# Mutating a nanobody against acetolactate synthase

The target is acetolactate synthase from Pseudomonadota.

Target sequence: MSTLPSRPAASARPPTACFSVHAVAEPAVMPRVLEHFAKRGFVPTAWHSLVETATGELTIDLQVEGLDMELAQVIAASLRQIVSVETVLMSEKRVALTA

Starting nanobody: EVQLVESGGGVVQPGGSLRLSCAASGFAVSTRFMYWYRQAAGIERELIASIFRTGRPFYVKSVKGRFTISRDNSENTMYLQMNSLRAEDTGLYYCAKREFYFSDSSFPDVLVKDYWGQGTLVTVSS

Co-folded model of the target and the binder:
């Protein structure tokens, strides 16, 4: 007897974590951010950074495939301890769902 | 619950000085980038100075060397010391902070909410 799945099961794909880091545009910031992923064996699977020269601010938007949300929260907390960083946003990459 | 209250504006002669204050509540000024903007009549608000978490300042060219941004973390207050004031410095001065958040899309965009005070008027006239 099966109450069968009426929709395909979500694949066993690991989640993707999205991070947005807002910081002072200083040379050490990007290496410091990257180190927090590298020391845990992760390579960001997407990385985009932008320096706003008119304000001296840096934005880093990155994604990490295969990073579960519990560990992503630990990494986000560690990134927030970097004094040159103001804001770290972290969220799971979402499939568009309607409520 | 986030509130910013500017004070210290007034009328001053060219070459004079004023010190503006921005009293903050609902967050600690030491944890955020904080900004001073000004708005002259008929012009959009313009950034003039920032202070980062480290205390490191940033100034736009038109005020660099004349204005000094600072903060007192124990009073949760940011300051703008304005020296060598000129007629073109006349305007309404705002302090500000930003709050970033993700949109609800499957590929999240970063959105921003700006917080402003009511402004304090600085008039430089003879």
């Amino acid at each position: 007897m099966s109450t069968l799945p009426s929709r395909p099961a979500a694949s066993a794909r690991p989640p993707t974590a999205c991070f947005s880091v807002h910081a002072v545009a200083e040379p050490a910031v990007m290496p410091r951010v990257l180190e927090h992923f590298a020391k845990r064996g992760f390579v960001p699977t997407a990385w985009h950074s932008l320096v706003e020269t008119a304000t001296g601010e840096l934005t880093i938007d990155l994604q990490v495939e295969g990073l579960d949300m519990e560990l992503a929260q630990v990494i986000a907390a560690s990134l927030r301890q970097i004094v040159s960083v103001e804001t770290v946003l972290m969220s799971e990459k979402r499939v568009a769902l309607t409520a | 619950e986030v509130q910013l209250v500017e004070s210290g504006g007034g009328v001053v002669q060219p070459g004079g000085s004023l010190r503006l204050s921005c009293a903050a509540s609902g967050f600690a000024v030491s944890t955020r980038f904080m900004y001073w903007y000004r708005q002259a009549a008929g012009i959009e608000r313009e950034l003039i100075a920032s202070i980062f978490r480290t205390g490191r300042p940033f100034y736009v060219k038109s005020v660099k060397g004349r204005f000094t941004i600072s903060r007192d973390n124990s009073e949760n207050t940011m300051y703008l010391q304005m020296n060598s004031l000129r007629a073109e410095d006349t305007g309404l001065y705002y302090c500000a902070k930003r709050e970033f958040y993700f949109s609800d899309s499957s590929f999240p965009d970063v959105l921003v909410k700006d917080y402003w005070g009511q402004g304090t008027l600085v008039t430089v006239s003879s």

All structures and binding effects described here come from a model, and none has been measured.

## 1. Y35I+F58M+F100L

Against the starting nanobody, our first reference, Y35I+F58M+F100L is predicted to diminish binding sharply. In the reference, binder Y35 hydrogen-bonds to target E57, F58 rests on target A54 and T55, and F100 on target H22 and T87. Isoleucine cannot make that hydrogen bond, but the variant has no reliable pose, and the three effects cannot be separated.

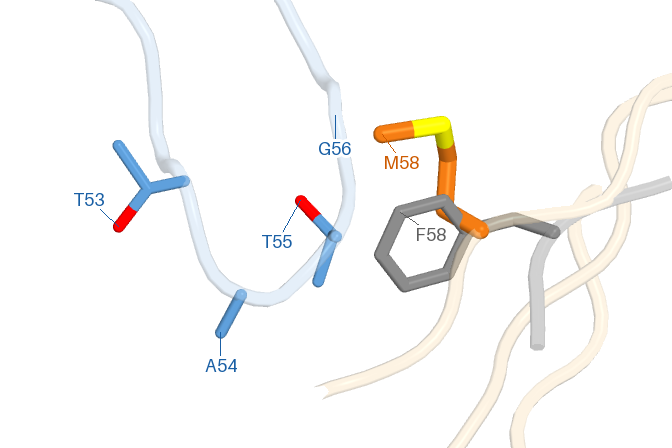
F58M beside target T53, A54, T55 and G56, with the old side chain gray, the new one orange and target residues blue. The close-ups each come from a single predicted structure, whose polar contacts are dashed; some don't hold up in repeat predictions, and the text doesn't count them.

## 2. F33R+F102A+F107Y

F33R+F102A+F107Y is far less likely to bind, by the model. Binder F33 normally lies against target A23, V24, E57 and E86, F102 covers target C18, S20 and L89 through S91, and F107 meets target K93. Losing two broadly packed rings could be the cause, though the model cannot place this variant confidently.

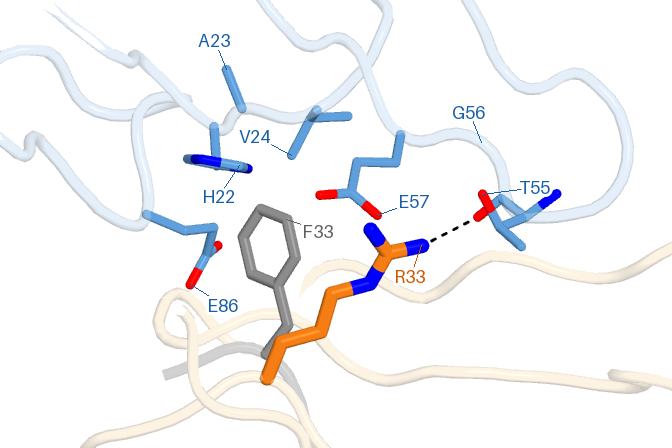
F33R with target A23, V24, E57 and E86.

## 3. F100M+Y101V+F102Y

Predicted binding falls with F100M+Y101V+F102Y. In CDR3, M100 keeps target H22 but loses T87, while position 101 only grazes target L89 either way. Binder Y102 gains a hydrogen bond to the target S20 backbone and leaves C18. The missing ring at 100 is a plausible, unisolated cause.

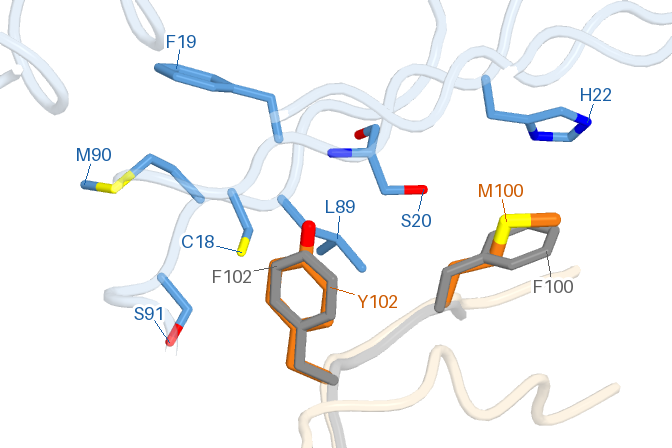
F102Y and F100M with target C18, S20, H22 and L89 through S91.

## 4. F100S+F102W+F107D

The model expects F100S+F102W+F107D to diminish binding. Binder W102 adds target F19 to the old contacts, and F33 picks up target H22. However, S100 loses its packing on target H22 and T87, and D107 hardly reaches target K93. One larger ring apparently cannot make up for two lost ones.

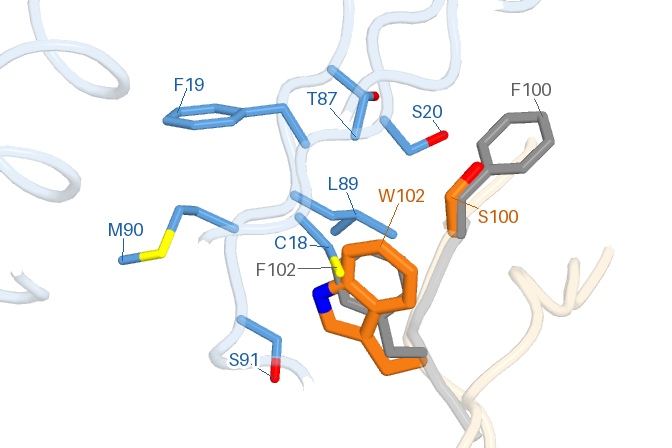
F102W and F100S with target C18, F19, S20, T87 and L89.

## 5. T54N+F102A

T54N+F102A leaves predicted binding about unchanged, so the reference stays. Binder N54, in CDR2, keeps target V83 and adds a hydrogen bond to E26, while binder R53 also gains V83. A102 gives up nearly all its packing. Either gains and losses cancel, or the ring at 102 matters less than its contacts suggest.

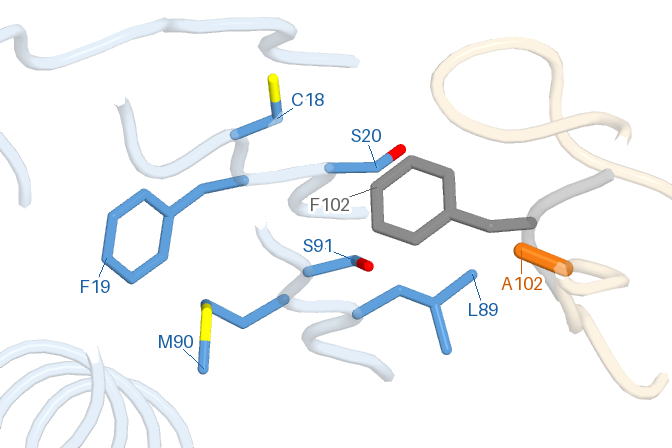
F102A facing target C18 through S20 and L89 through S91.

## 6. F33R

Alone, F33R makes the nanobody less likely to bind, by the model. This CDR1 arginine forms a salt bridge with target E57 and a hydrogen bond to the T55 backbone. The ring's packing and the backbone bond to target E86 vanish, and binder R32 and Y35 lose packing too. Charge pairing seems a poor trade for the fit of phenylalanine.

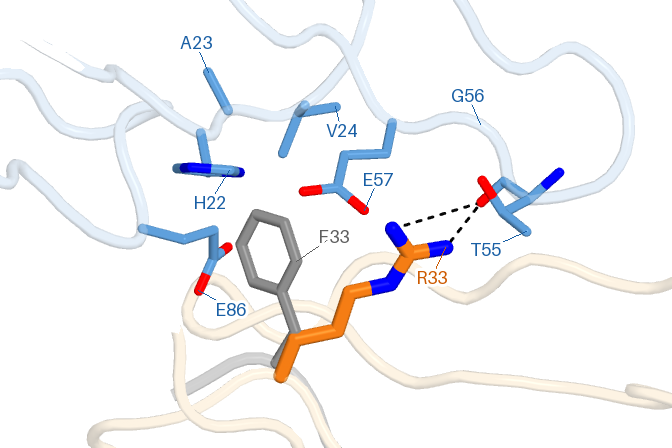
F33R with target V24, T55, E57 and E86.

## 7. F33Y+F52H

A large predicted loss of binding follows F33Y+F52H. Both original binder rings press on target V24 and E57, and more polar replacements may be costly to bury there. With no dependable pose for the variant, that remains a guess.

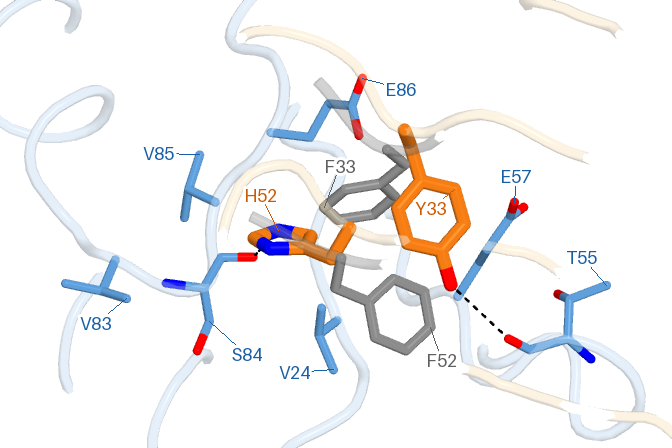
F33Y and F52H near target V24, E57 and E86.

## 8. F100Y+F102Y+L111E

F100Y+F102Y+L111E is predicted to boost binding and becomes the reference. Binder Y100 retains target H22 and T87, and Y102 bonds to the target S20 backbone while covering L89 through S91. Binder F107 gains target C18 and R94, whereas position 111 has no stable contact before or after. F102Y also appeared in step 3, so keeping a ring at 100 may matter, but no single mutation can be credited.

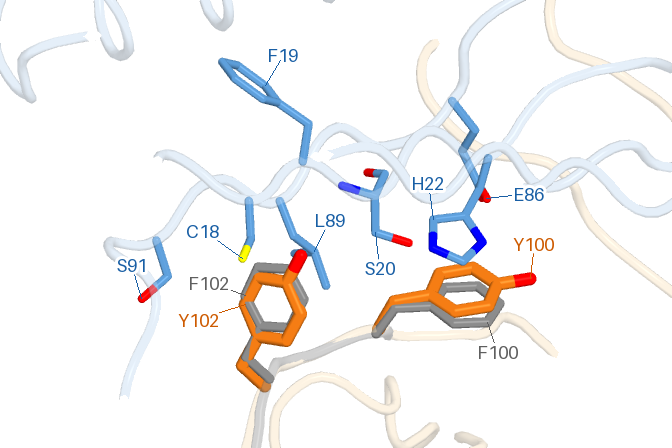
F102Y and F100Y with target S20, H22, L89 and S91.

## 9. V29F+T54N

With V29F+T54N the nanobody is more likely to bind, by the model, and both mutations carry forward. Neither new residue touches the target consistently, and position 54 loses its hold on target V83. Elsewhere, binder R32 gains a hydrogen bond to target T87 and F52 packs against target E57. The benefit may be indirect, through the shape of CDR1 and CDR2.

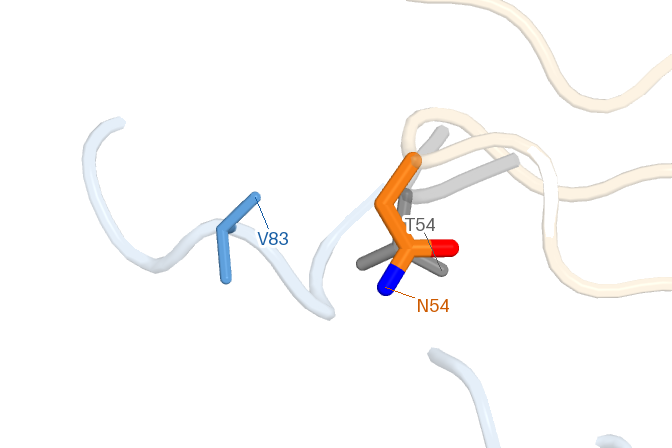
T54N near target V83.

## 10. A28T

A28T boosts predicted binding and joins the reference. Neither alanine nor threonine at this CDR1 position has a lasting target contact. Binder N54 now hydrogen-bonds to target E26, which might reflect a small loop adjustment, but local contacts do not explain the gain.

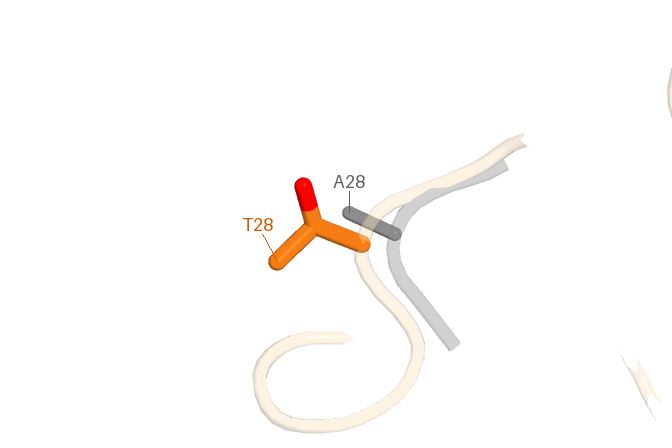
A28T, with no target residue close enough to draw.

## 11. F52H+R56I

By the model, F52H+R56I is much less likely to bind than the reference. Binder H52 keeps target V24 but loses E57. I56 cannot form the salt bridge to target E26, and binder N54 loses its bond there too. A new salt bridge from binder R98 to target E57 apparently does not offset these CDR2 losses.

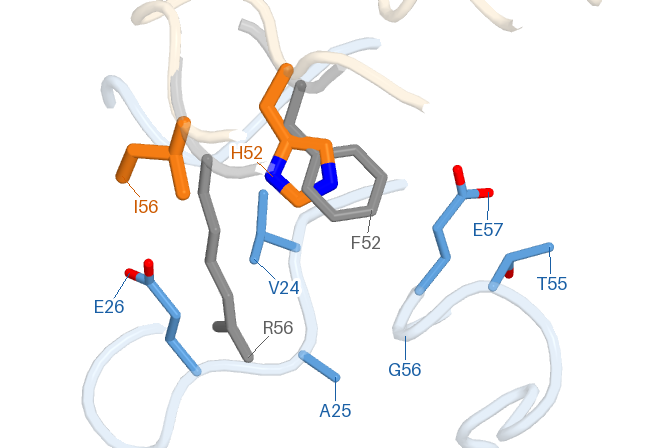
F52H and R56I with target V24, E26 and E57.

## 12. T31A+F33E+R53M

T31A+F33E+R53M is predicted to diminish binding greatly. No trustworthy pose emerges, so only the old contacts guide us. Binder T31 merely brushes target E86, but E33 would put an acid near target E57 and E86. Methionine also cannot replace the hydrogen bonds from binder R53 to the target backbone at R80, I82 and V85.

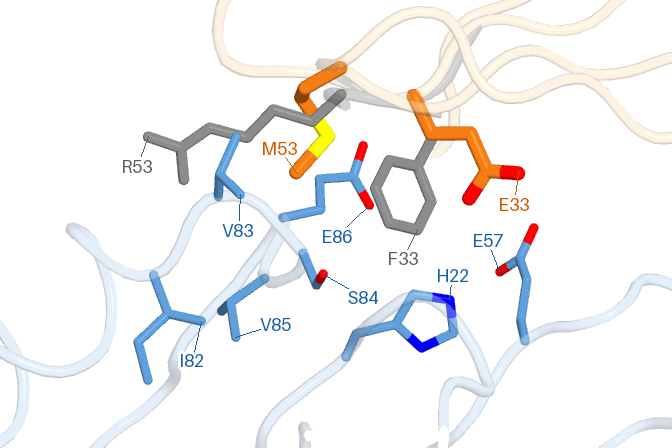
F33E and R53M laid onto the reference pose, near target E57, I82, V85 and E86.

## 13. R53I+F58H+Y102R

Modelled binding drops steeply with R53I+F58H+Y102R. Binder I53 trades the arginine's backbone bonds for packing on target E86. H58 keeps its packing and adds bonds to the target backbone at T53 and A54. R102 bonds to target S91 but loses the tyrosine's packing and S20 bond, and binder N54 and D104 lose contacts too. The new hydrogen bonds seem insufficient to replace the old anchors.

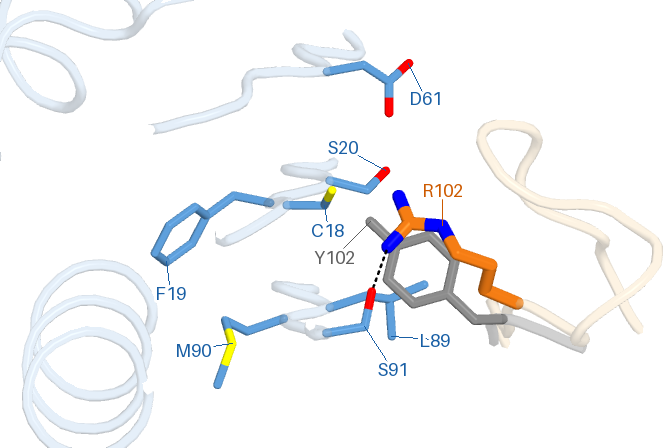
Y102R with target S20, D61 and L89 through S91.

## 14. R56Y+F107Y

The model rates R56Y+F107Y far less likely to bind. Binder Y56 loses the salt bridge to target E26 and finds no steady partner, while Y107 keeps target R94 but leaves C18, S91 and K93. Binder F52, R53 and N54 also shed contacts, suggesting that the disruption spreads through CDR2.

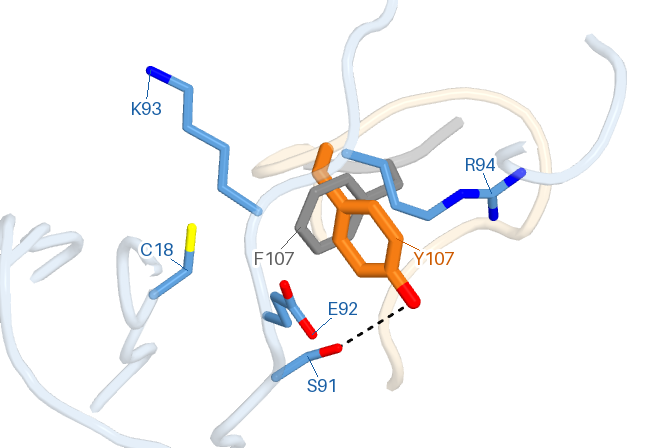
F107Y with target C18 and S91 through R94.

## 15. R53Q+R56F+F58L

R53Q+R56F+F58L strongly diminishes predicted binding. It removes the binder arginines that hold the target backbone and E26, plus the ring resting on target A54 through G56. Stripping these CDR2 contacts together is a reasonable explanation, although the variant's pose is too uncertain to confirm it.

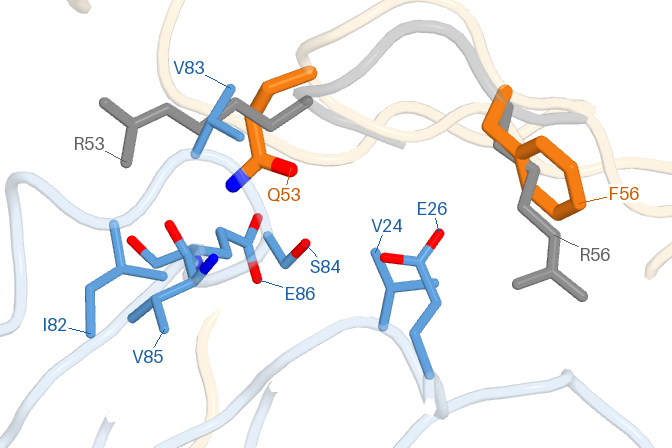
R53Q and R56F laid onto the reference pose, near target E26, I82, V83 and V85.

## 16. F33W+R56K

For F33W+R56K, the prediction is much weaker binding. Binder W33 keeps the same partners, and K56 retains the salt bridge to target E26. However, binder R53 loses its bonds to target R80 and I82, F52 shifts from target E57 to S84 and E86, and R98 pairs with E57. Even conservative mutations may unsettle their neighbours.

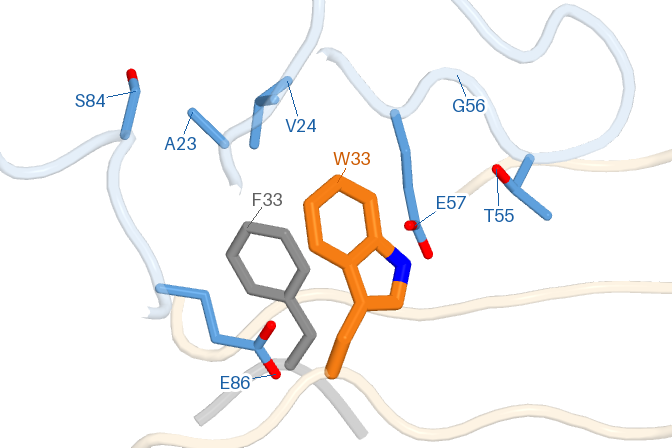
F33W with target A23, V24, E57 and E86.

## The resulting design and what the target wants

The best design comes from step 10 and carries A28T+V29F+T54N+F100Y+F102Y+L111E. By the model, it is far more likely to bind than the start, and its interface is confidently predicted.

Final sequence: EVQLVESGGGVVQPGGSLRLSCAASGFTFSTRFMYWYRQAAGIERELIASIFRNGRPFYVKSVKGRFTISRDNSENTMYLQMNSLRAEDTGLYYCAKREYYYSDSSFPDVEVKDYWGQGTLVTVSS

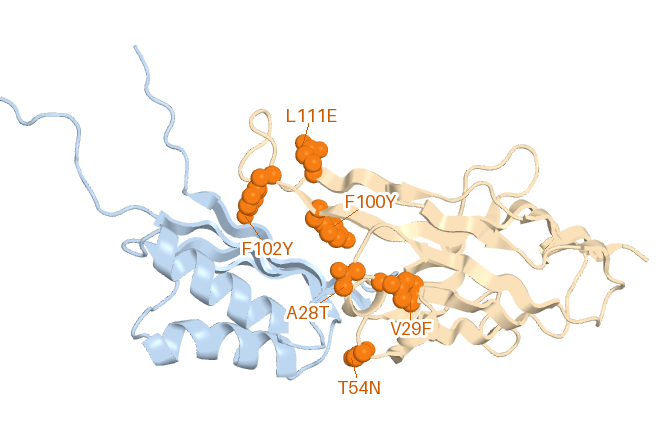
The final complex, with the target pale blue, the binder pale orange and side chains that differ from the start as orange spheres.

The predictions favor aromatic packing on the target's strands, bordered by polar anchors. In CDR1 and CDR2, that means phenylalanine at binder 33 and 52 against target V24 and E57, R53 bonding to the target backbone, and R56 with N54 at target E26. Binder R32, Y35 and F58 also hold contacts, though none is tested alone.

In CDR3, the favored set is Y100 on target H22 and T87, Y102 beside target S20 and L89 through S91, and F107 against target C18, K93 and R94. Position 102 appears the most forgiving. Binder T28 and F29 are worth keeping despite lacking direct contacts.

The predictions argue against charge at 33, nonaromatic residues at 100, and replacing either CDR2 arginine. Only F33R and A28T are isolated mutations, so the other preferences are inferences from combinations.